# Binder mutations at the surface of an Algoriphagus DUF4174 protein

The surface covered in this study combines a short helix near the C terminus of the target, the tail that follows it, and neighbouring loops that carry an exposed tryptophan and an aspartate. The target is a DUF4174 domain-containing protein from Algoriphagus, possibly just one domain of it, and the binder is an 81-residue miniprotein with four helices. All structures and changes in binding described here are computed predictions, not measurements.

Target: MNWLIAFVFMSLFQKDCVPEDLLWKHRILIYTGEGDFSAWLSEDLAKDLTTRKLLYFQFREYKLRNSNFKEPIQSVAFLRKLELDPTVKEKWVLIGLDGGIKNSGIGTPTPAAIFRIIDAMPMRQFEIRPGDK

Starting binder: PSFAELLEALERAHASADHPEVRRRLRRVVKLARDVLNSGEEVSSESVPEVFRQLADARDAARRLKSKSYEPISKIIDEWV

The predicted pose of the binder on its target:
Amino acid sequence: MNWLIAFVFMSLFQKDCVPEDLLWKHRILIYTGEGDFSAWLSEDLAKDLTTRKLLYFQFREYKLRNSNFKEPIQSVAFLRKLELDPTVKEKWVLIGLDGGIKNSGIGTPTPAAIFRIIDAMPMRQFEIRPGDK
Amino acid sequence: PSFAELLEALERAHASADHPEVRRRLRRVVKLARDVLNSGEEVSSESVPEVFRQLADARDAARRLKSKSYEPISKIIDEWV
């Protein structure tokens, strides 16, 4: 393999993902806080996450703790989406396929609550039943 | 809301577009949406996201060109996505 091709290939694999790289591919949950996030980590949830194109990113103390996304990310770019003010220590945002914030809240989000928000989206309803007009 | 209602909203946005470049982009979006509606039961998983990707491109063009179409396009995206 010539050196130029190897250099381009390695550069592509070393680039850290930002939220804009996921547009029209994934919905994104970003959470920061000390709450119990263990429900999100269950392997039983994997199919429900995949069918909704949903990635989660759990931060604690400005560091990524858990995610179902397997590539490196630019944590600052994801944390910026939370739009934290100095008095807020626990917050989540749900980002739609278009990169817009669709909902946000204080406290620890549950998978059921987030799935309910996603499943109410007309785009999600067409993903489930594309023949419905 | 139904996909037929989405198509009607897209057609209205296209018809009232005030900028030629935005109008051309909206015509493309309307064509894609019609193709989805006419496909019946063989809608691919990529067809509907592509309609909205193209619509977002039209929204971004409308913002850059200061077109009055920015707001109605954004409203459609926010309602459906």

At the outset, the binder's N terminus, third helix and fourth helix meet P122, M123 and F126 of the target helix. Binder F52, R53 and V81 gather around target W24, binder I77 and V81 touch target D98, and binder L37 and V43 reach the target's tail. Each step adds mutations to the working design, the best so far, and is compared with it.

## The third helix and the N terminus

Step 1, V48Y+R53K+R59K, is expected to reduce affinity, and the starting design stays in place. Binder V48 rests against target M123, whereas the tyrosine reaches target F126 and P130 and hydrogen-bonds to the P130 backbone. The lysine at binder position 53 still lies against target W24, while the one at 59 loses a faint contact with target D98. Giving up the nonpolar fit at M123 may cost more than the new contacts return, though the mutations are not separated.

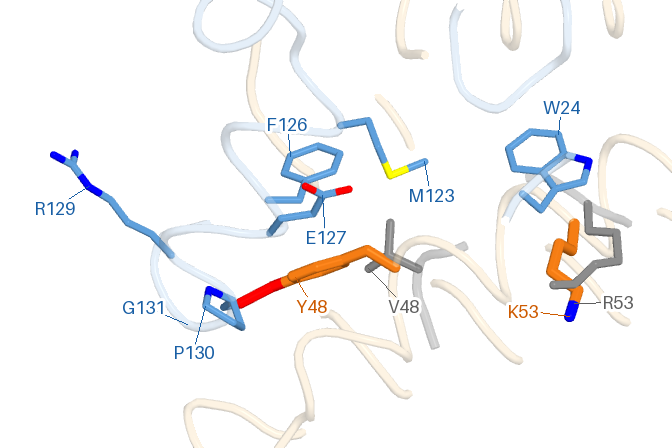
V48Y and R53K near target W24, M123, F126 and P130, with old side chains in gray, new ones in orange and target residues in blue. Each close-up shows one of several predicted models, with close polar atoms joined by dashes; the text goes by what most predictions agree on, which may be fewer bonds.

Step 2 makes S2A+F3A, which is expected to enhance affinity and becomes the working design. Removing the binder's phenylalanine nearly abolishes its contact with target F126, but the pose shifts and binder A2, L6 and L37 settle against that ring. Binder S45 also gains a backbone hydrogen bond with target K53, while the side-chain packing of binder P1 on target P122 and binder L37 on target K133 is lost. The benefit plausibly comes from this rearrangement, which keeps F126 covered.

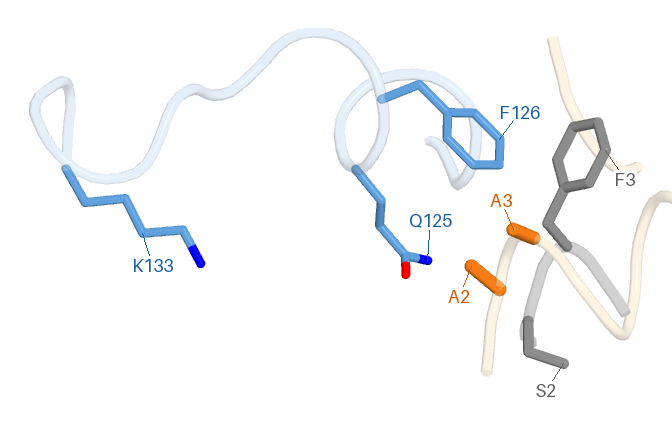
S2A and F3A beside target Q125, F126 and K133.

With S45A+F52Y in step 3, affinity is expected to fall sharply, and the pair is dropped. No reliable complex is predicted, so only the earlier contacts offer clues. Binder S45 has the backbone bond with target K53, and binder F52 lies against target W24 and M123. A tyrosine hydroxyl could be hard to accommodate between these largely nonpolar side chains.

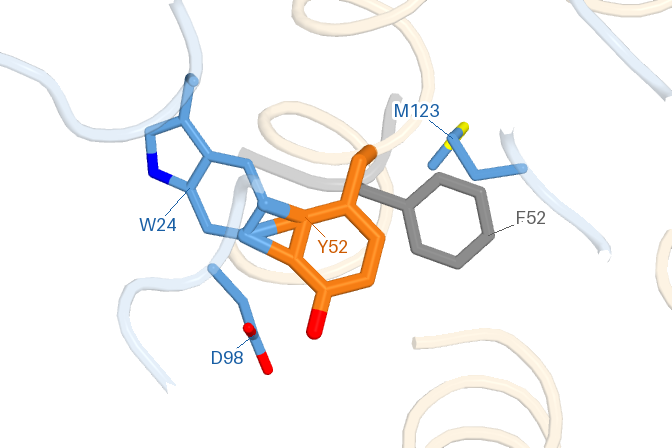
F52Y with target W24, D98 and M123.

In step 4, P49Q+F52L is expected to enhance affinity, and both mutations are carried forward. Binder P49 only grazes the target, but glutamine lies along target W24 and M123 and hydrogen-bonds to the W24 backbone and to target K53. Its methylene groups suit the nonpolar surface and its amide suits the polar groups alongside, a likely source of the gain, although it is not tested alone. Binder L52 keeps the W24 contact. The pose shifts again: binder A2, L6 and L37 leave target F126, binder P1 and L37 return to target P122 and K133, and binder V43 pairs its backbone with that of target G131.

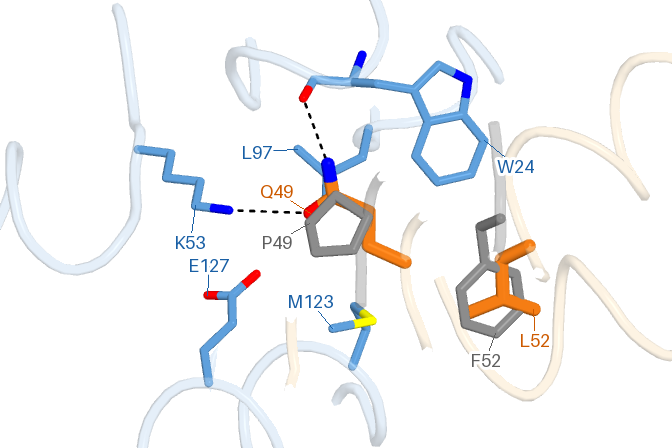
P49Q and F52L among target W24, K53, L97 and M123.

## The aspartate loop, the tryptophan and the tail

Lower affinity is expected from A2V+E41D+I77Q in step 5, which is set aside. Binder positions 2 and 41 lose their slight contact with target K133. Binder I77 packs against target D98, whereas the more polar glutamine only brushes target W24, D98 and K102. Binder S45 gains a hydrogen bond to target D132, but binder E46 comes near the same negative charge, and the P1, L37 and V43 contacts gained in step 4 disappear. The interface appears to loosen in several places at once.

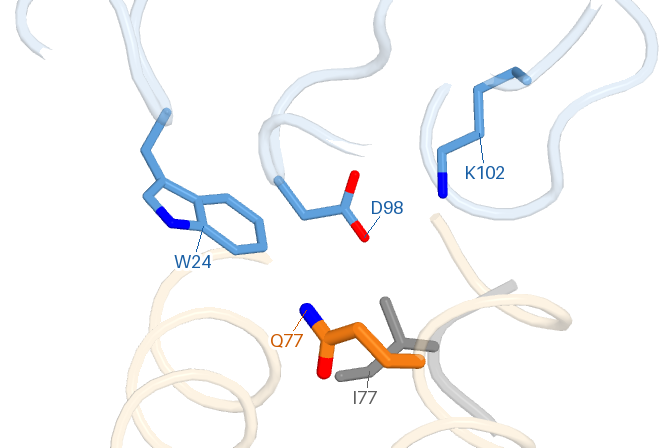
I77Q near target W24, D98 and K102.

Step 6 introduces E41K+L52Y and is expected to reduce affinity severely, leaving the working design unchanged. The binding mode can no longer be predicted with confidence. A lysine at binder position 41 could repel target K133, which the glutamate just reaches. However, tyrosine at binder position 52 has now accompanied a large predicted loss with different partner mutations, suggesting that it fits poorly beside target W24.

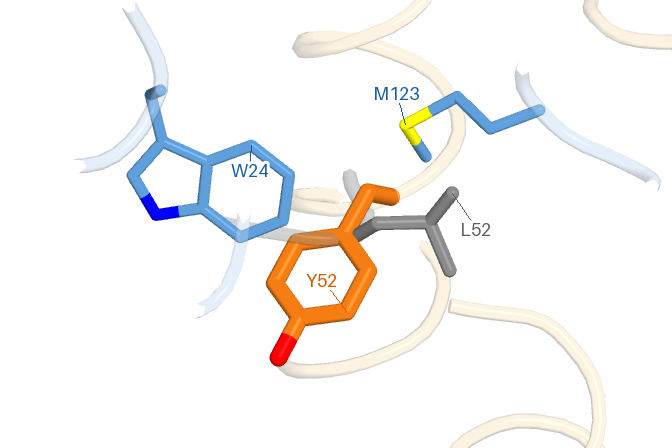
L52Y next to target W24 and M123.

For step 7, E42V+W80V, a large drop in affinity is expected, and neither mutation is kept. No dependable pose emerges. In the working design, binder E42 touches target G131, while binder W80 covers target P122 and forms a backbone hydrogen bond with target M123. Valine offers far less surface than an indole ring and is less suited to a helix, so it may undermine both interactions.

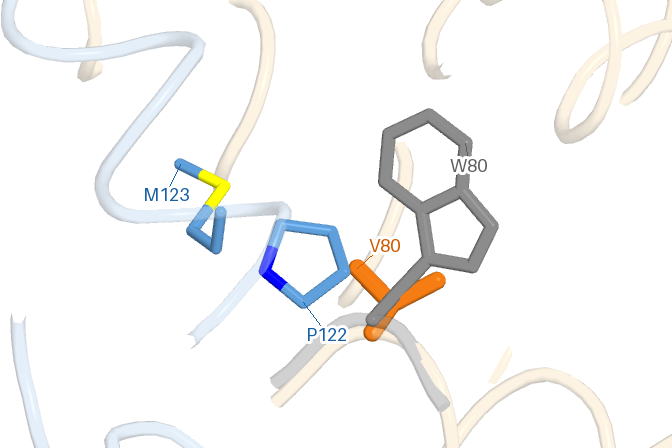
W80V at target P122 and M123.

E42T+R59T+E79Q, in step 8, is expected to leave affinity about the same and is not adopted. Binder T42 only skims target P130 and G131, and binder Q79 stays as distant from target P122 as the glutamate. Binder R59, which forms a salt bridge with target D98 in the working design, gives way to a threonine with no lasting contact. A few nearby contacts also change. The result suggests that neither this salt bridge nor the glutamate at 42 is essential.

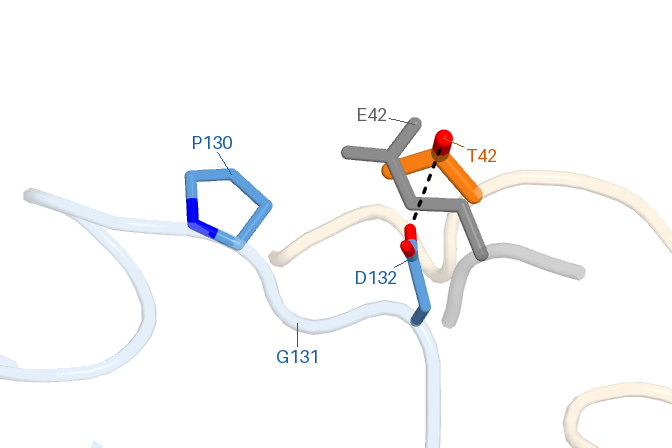
E42T alongside target P130, G131 and D132.

Step 9 combines A2R+S45I+A56Q, is expected to reduce affinity greatly, and is discarded. Each mutation enlarges a small binder residue near the target: A2 is close to target K133, S45 now sits against target F126 and E127, and A56 meets target W24. Crowding or charge repulsion could be responsible, but without a trustworthy pose the cause is unresolved.

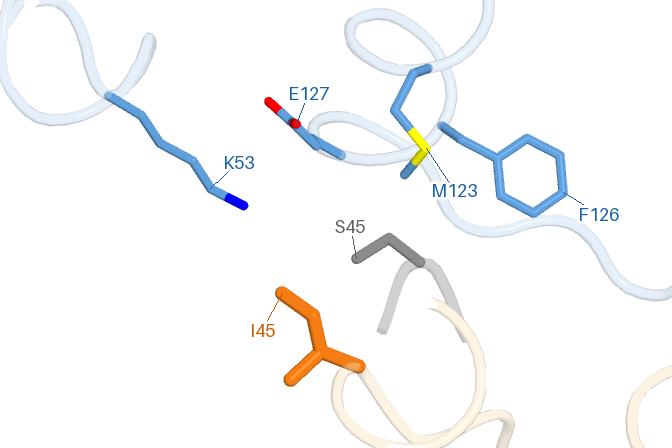
S45I laid onto the earlier design's pose, with target K53, M123, F126 and E127.

Affinity is expected to decline steeply with L37Y+L52V in step 10, so the step 4 design remains. Again no convincing complex is predicted. Binder L37 lies against target K133, where tyrosine may be too bulky, and valine at binder position 52 may be too short to reach target W24 as leucine and phenylalanine do. Either could explain the result.

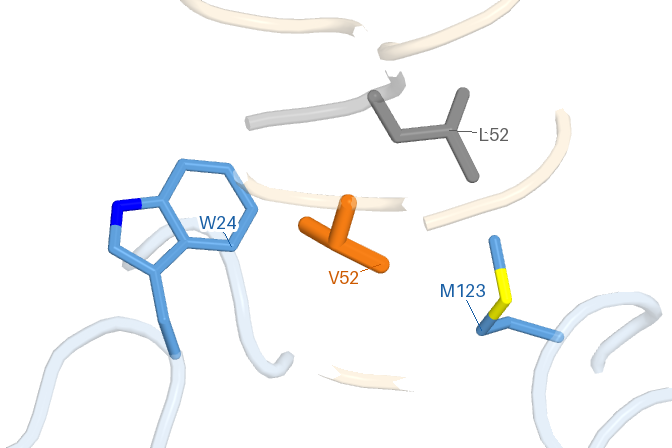
L52V facing target W24 and M123.

## The target helix and its margins

The A3F+R59H+E79F combination of step 11 is expected to enhance affinity and becomes the working design. Binder F3 returns to target F126, which alanine does not reach in this pose. Its removal in step 2 was part of a predicted gain, so its value may depend on the surrounding sequence and pose. Binder F79 packs against target P122, which the glutamate hardly touches, and aromatic faces generally pair well with proline rings. Binder H59 gives up the salt bridge with target D98, but binder D78 also ceases to sit near that like charge. Fuller nonpolar coverage of the target helix is a plausible explanation.

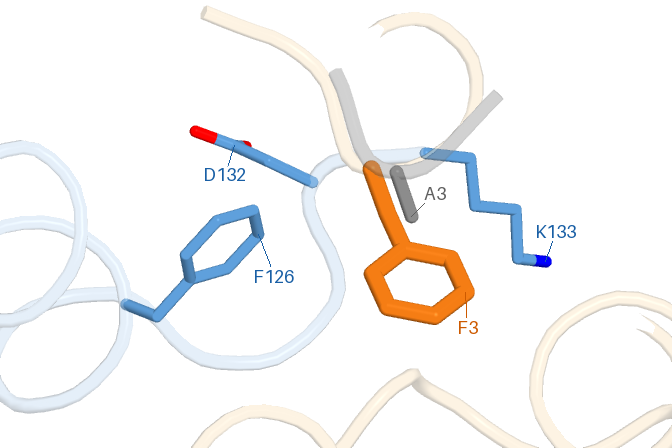
A3F near target F126, D132 and K133.

In step 12, S45A+H59R is expected to make little difference to affinity and is not retained. Binder A45 touches target F126 and E127 just as serine does. Arginine restores the salt bridge with target D98, but binder D78 again approaches that aspartate, perhaps cancelling the benefit. This points to the phenylalanines as the likelier source of the step 11 gain. The tolerance of alanine also casts suspicion on F52Y in step 3, although the background differs.

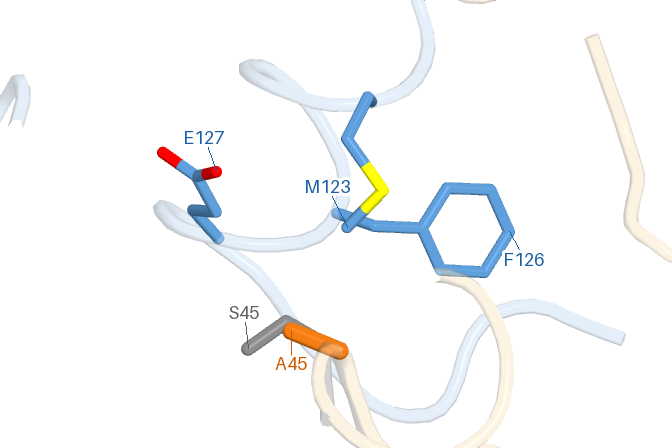
S45A against target M123, F126 and E127.

No appreciable change in affinity is expected from step 13, A2T+S45A, and the working design stands. Binder T2 makes firmer contact with target K133 than alanine does, while binder A45 keeps only the contact with target E127. Binder D78 comes near target D98 even without arginine at 59. The serine hydroxyl at 45 again appears dispensable.

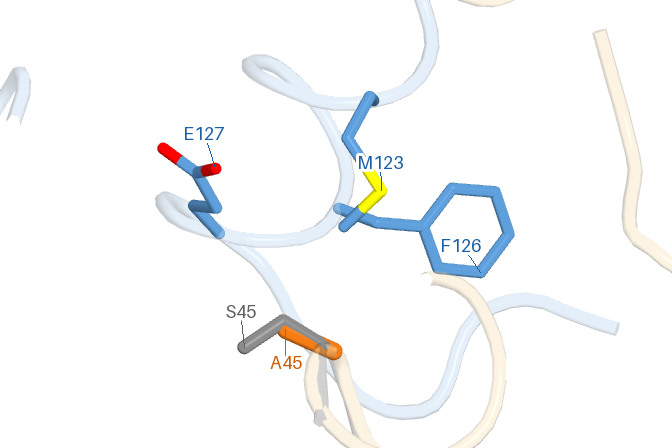
S45A with target M123, F126 and E127.

Step 14, I77T+W80L, is expected to reduce affinity by a wide margin and is rejected. Binder T77 touches target W24 and D98 and forms hydrogen bonds with target D98 and K102. Binder L80 retains target P122 and the backbone bond with target M123, but loses the tryptophan's reach to target F126. As the pose shifts, binder D78 gains backbone hydrogen bonds while nearing the charge of target D98. Binder P1 leaves target P122, binder S45 leaves target F126, and binder A4 loses its backbone bond with target K133. The added polar contacts seem unable to replace the lost packing.

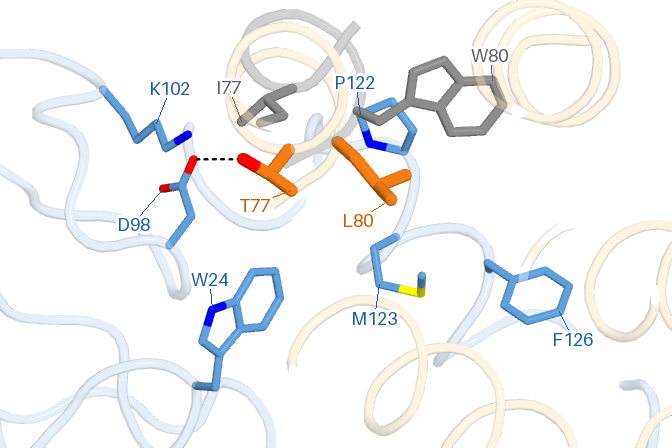
W80L and I77T amid target W24, D98, K102, P122, M123 and F126.

## The loop facing the target's tail

With A9S+E42P in step 15, affinity is expected to hold roughly steady, and the mutations are not kept. Binder position 9 has no lasting target contact with either side chain. Proline at binder position 42 meets target G131 more lightly than glutamate does, again suggesting that this loop position contributes little through its side chain.

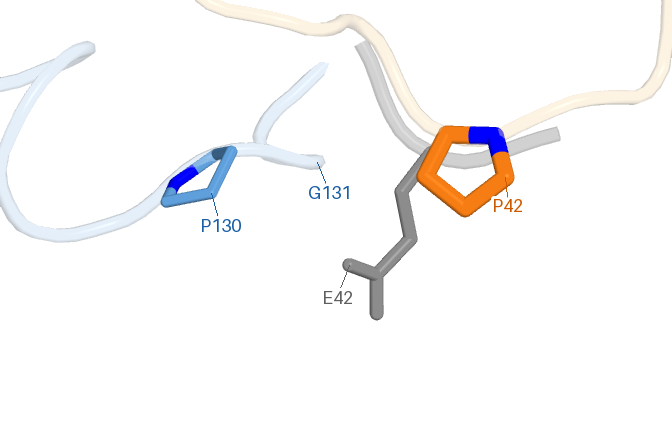
E42P beside target P130 and G131.

Step 16 pairs E42P+H59R and is expected to leave affinity essentially unchanged, so it is not adopted. Here binder P42 does rest against target G131. Binder R59 re-forms the salt bridge with target D98, accompanied by the approach of binder D78. Binder V43 gains contact with target F126, while binder A56 loses target W24. These exchanges appear to balance.

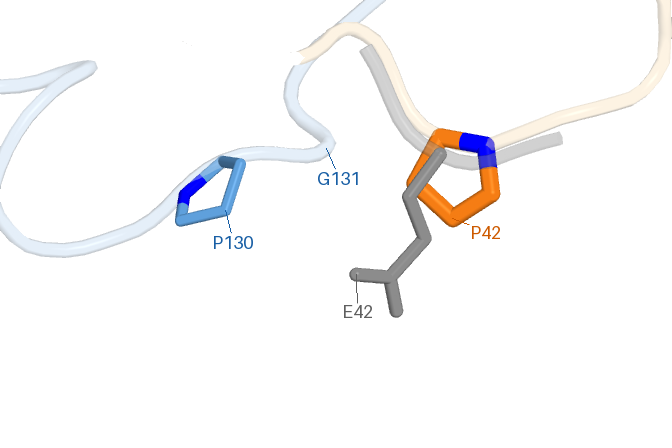
E42P with target P130 and G131.

## The interface as a whole

The best design overall comes from step 11. It differs from the start by S2A+P49Q+F52L+R59H+E79F, with binder F3 removed and later restored. Its interface is confidently predicted, and its affinity is expected to be far higher than that of the starting binder.

Final binder: PAFAELLEALERAHASADHPEVRRRLRRVVKLARDVLNSGEEVSSESVQEVLRQLADAHDAARRLKSKSYEPISKIIDFWV

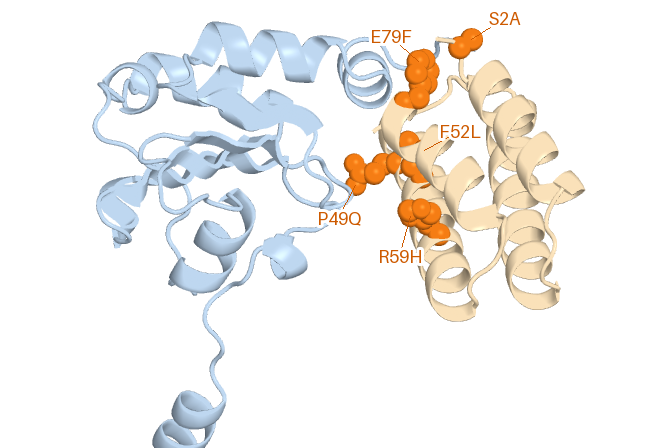
The whole final complex, with the target in pale blue, the binder in pale orange and side chains that differ from the start as orange spheres.

The predictions favor broad nonpolar coverage of the target helix. Binder F79 and W80 cover target P122, binder F3 and W80 meet target F126, and binder V48 spans target M123 and F126. Around target W24, they favor leucine at binder position 52 together with glutamine at 49, which combines packing with hydrogen bonds to the W24 backbone and target K53. Binder R53, A56 and V81 complete this patch, and binder I77 rests against target D98. Backbone hydrogen bonds from binder A4, V43 and W80 to target K133, G131 and M123, respectively, help position the binder.

Binder position 45 appears to suit a small residue, either serine or alanine. Positions 42 and 59 tolerate several side chains, and a salt bridge to target D98 brings no clear predicted advantage. The predictions argue against tyrosine or valine at binder position 52, smaller replacements for W80, polar replacements for I77, and added bulk at 37, 45, 48 and 56. Each of these was tried only alongside other mutations, so the warnings are strongest where the pattern repeats, as at 52 and 80.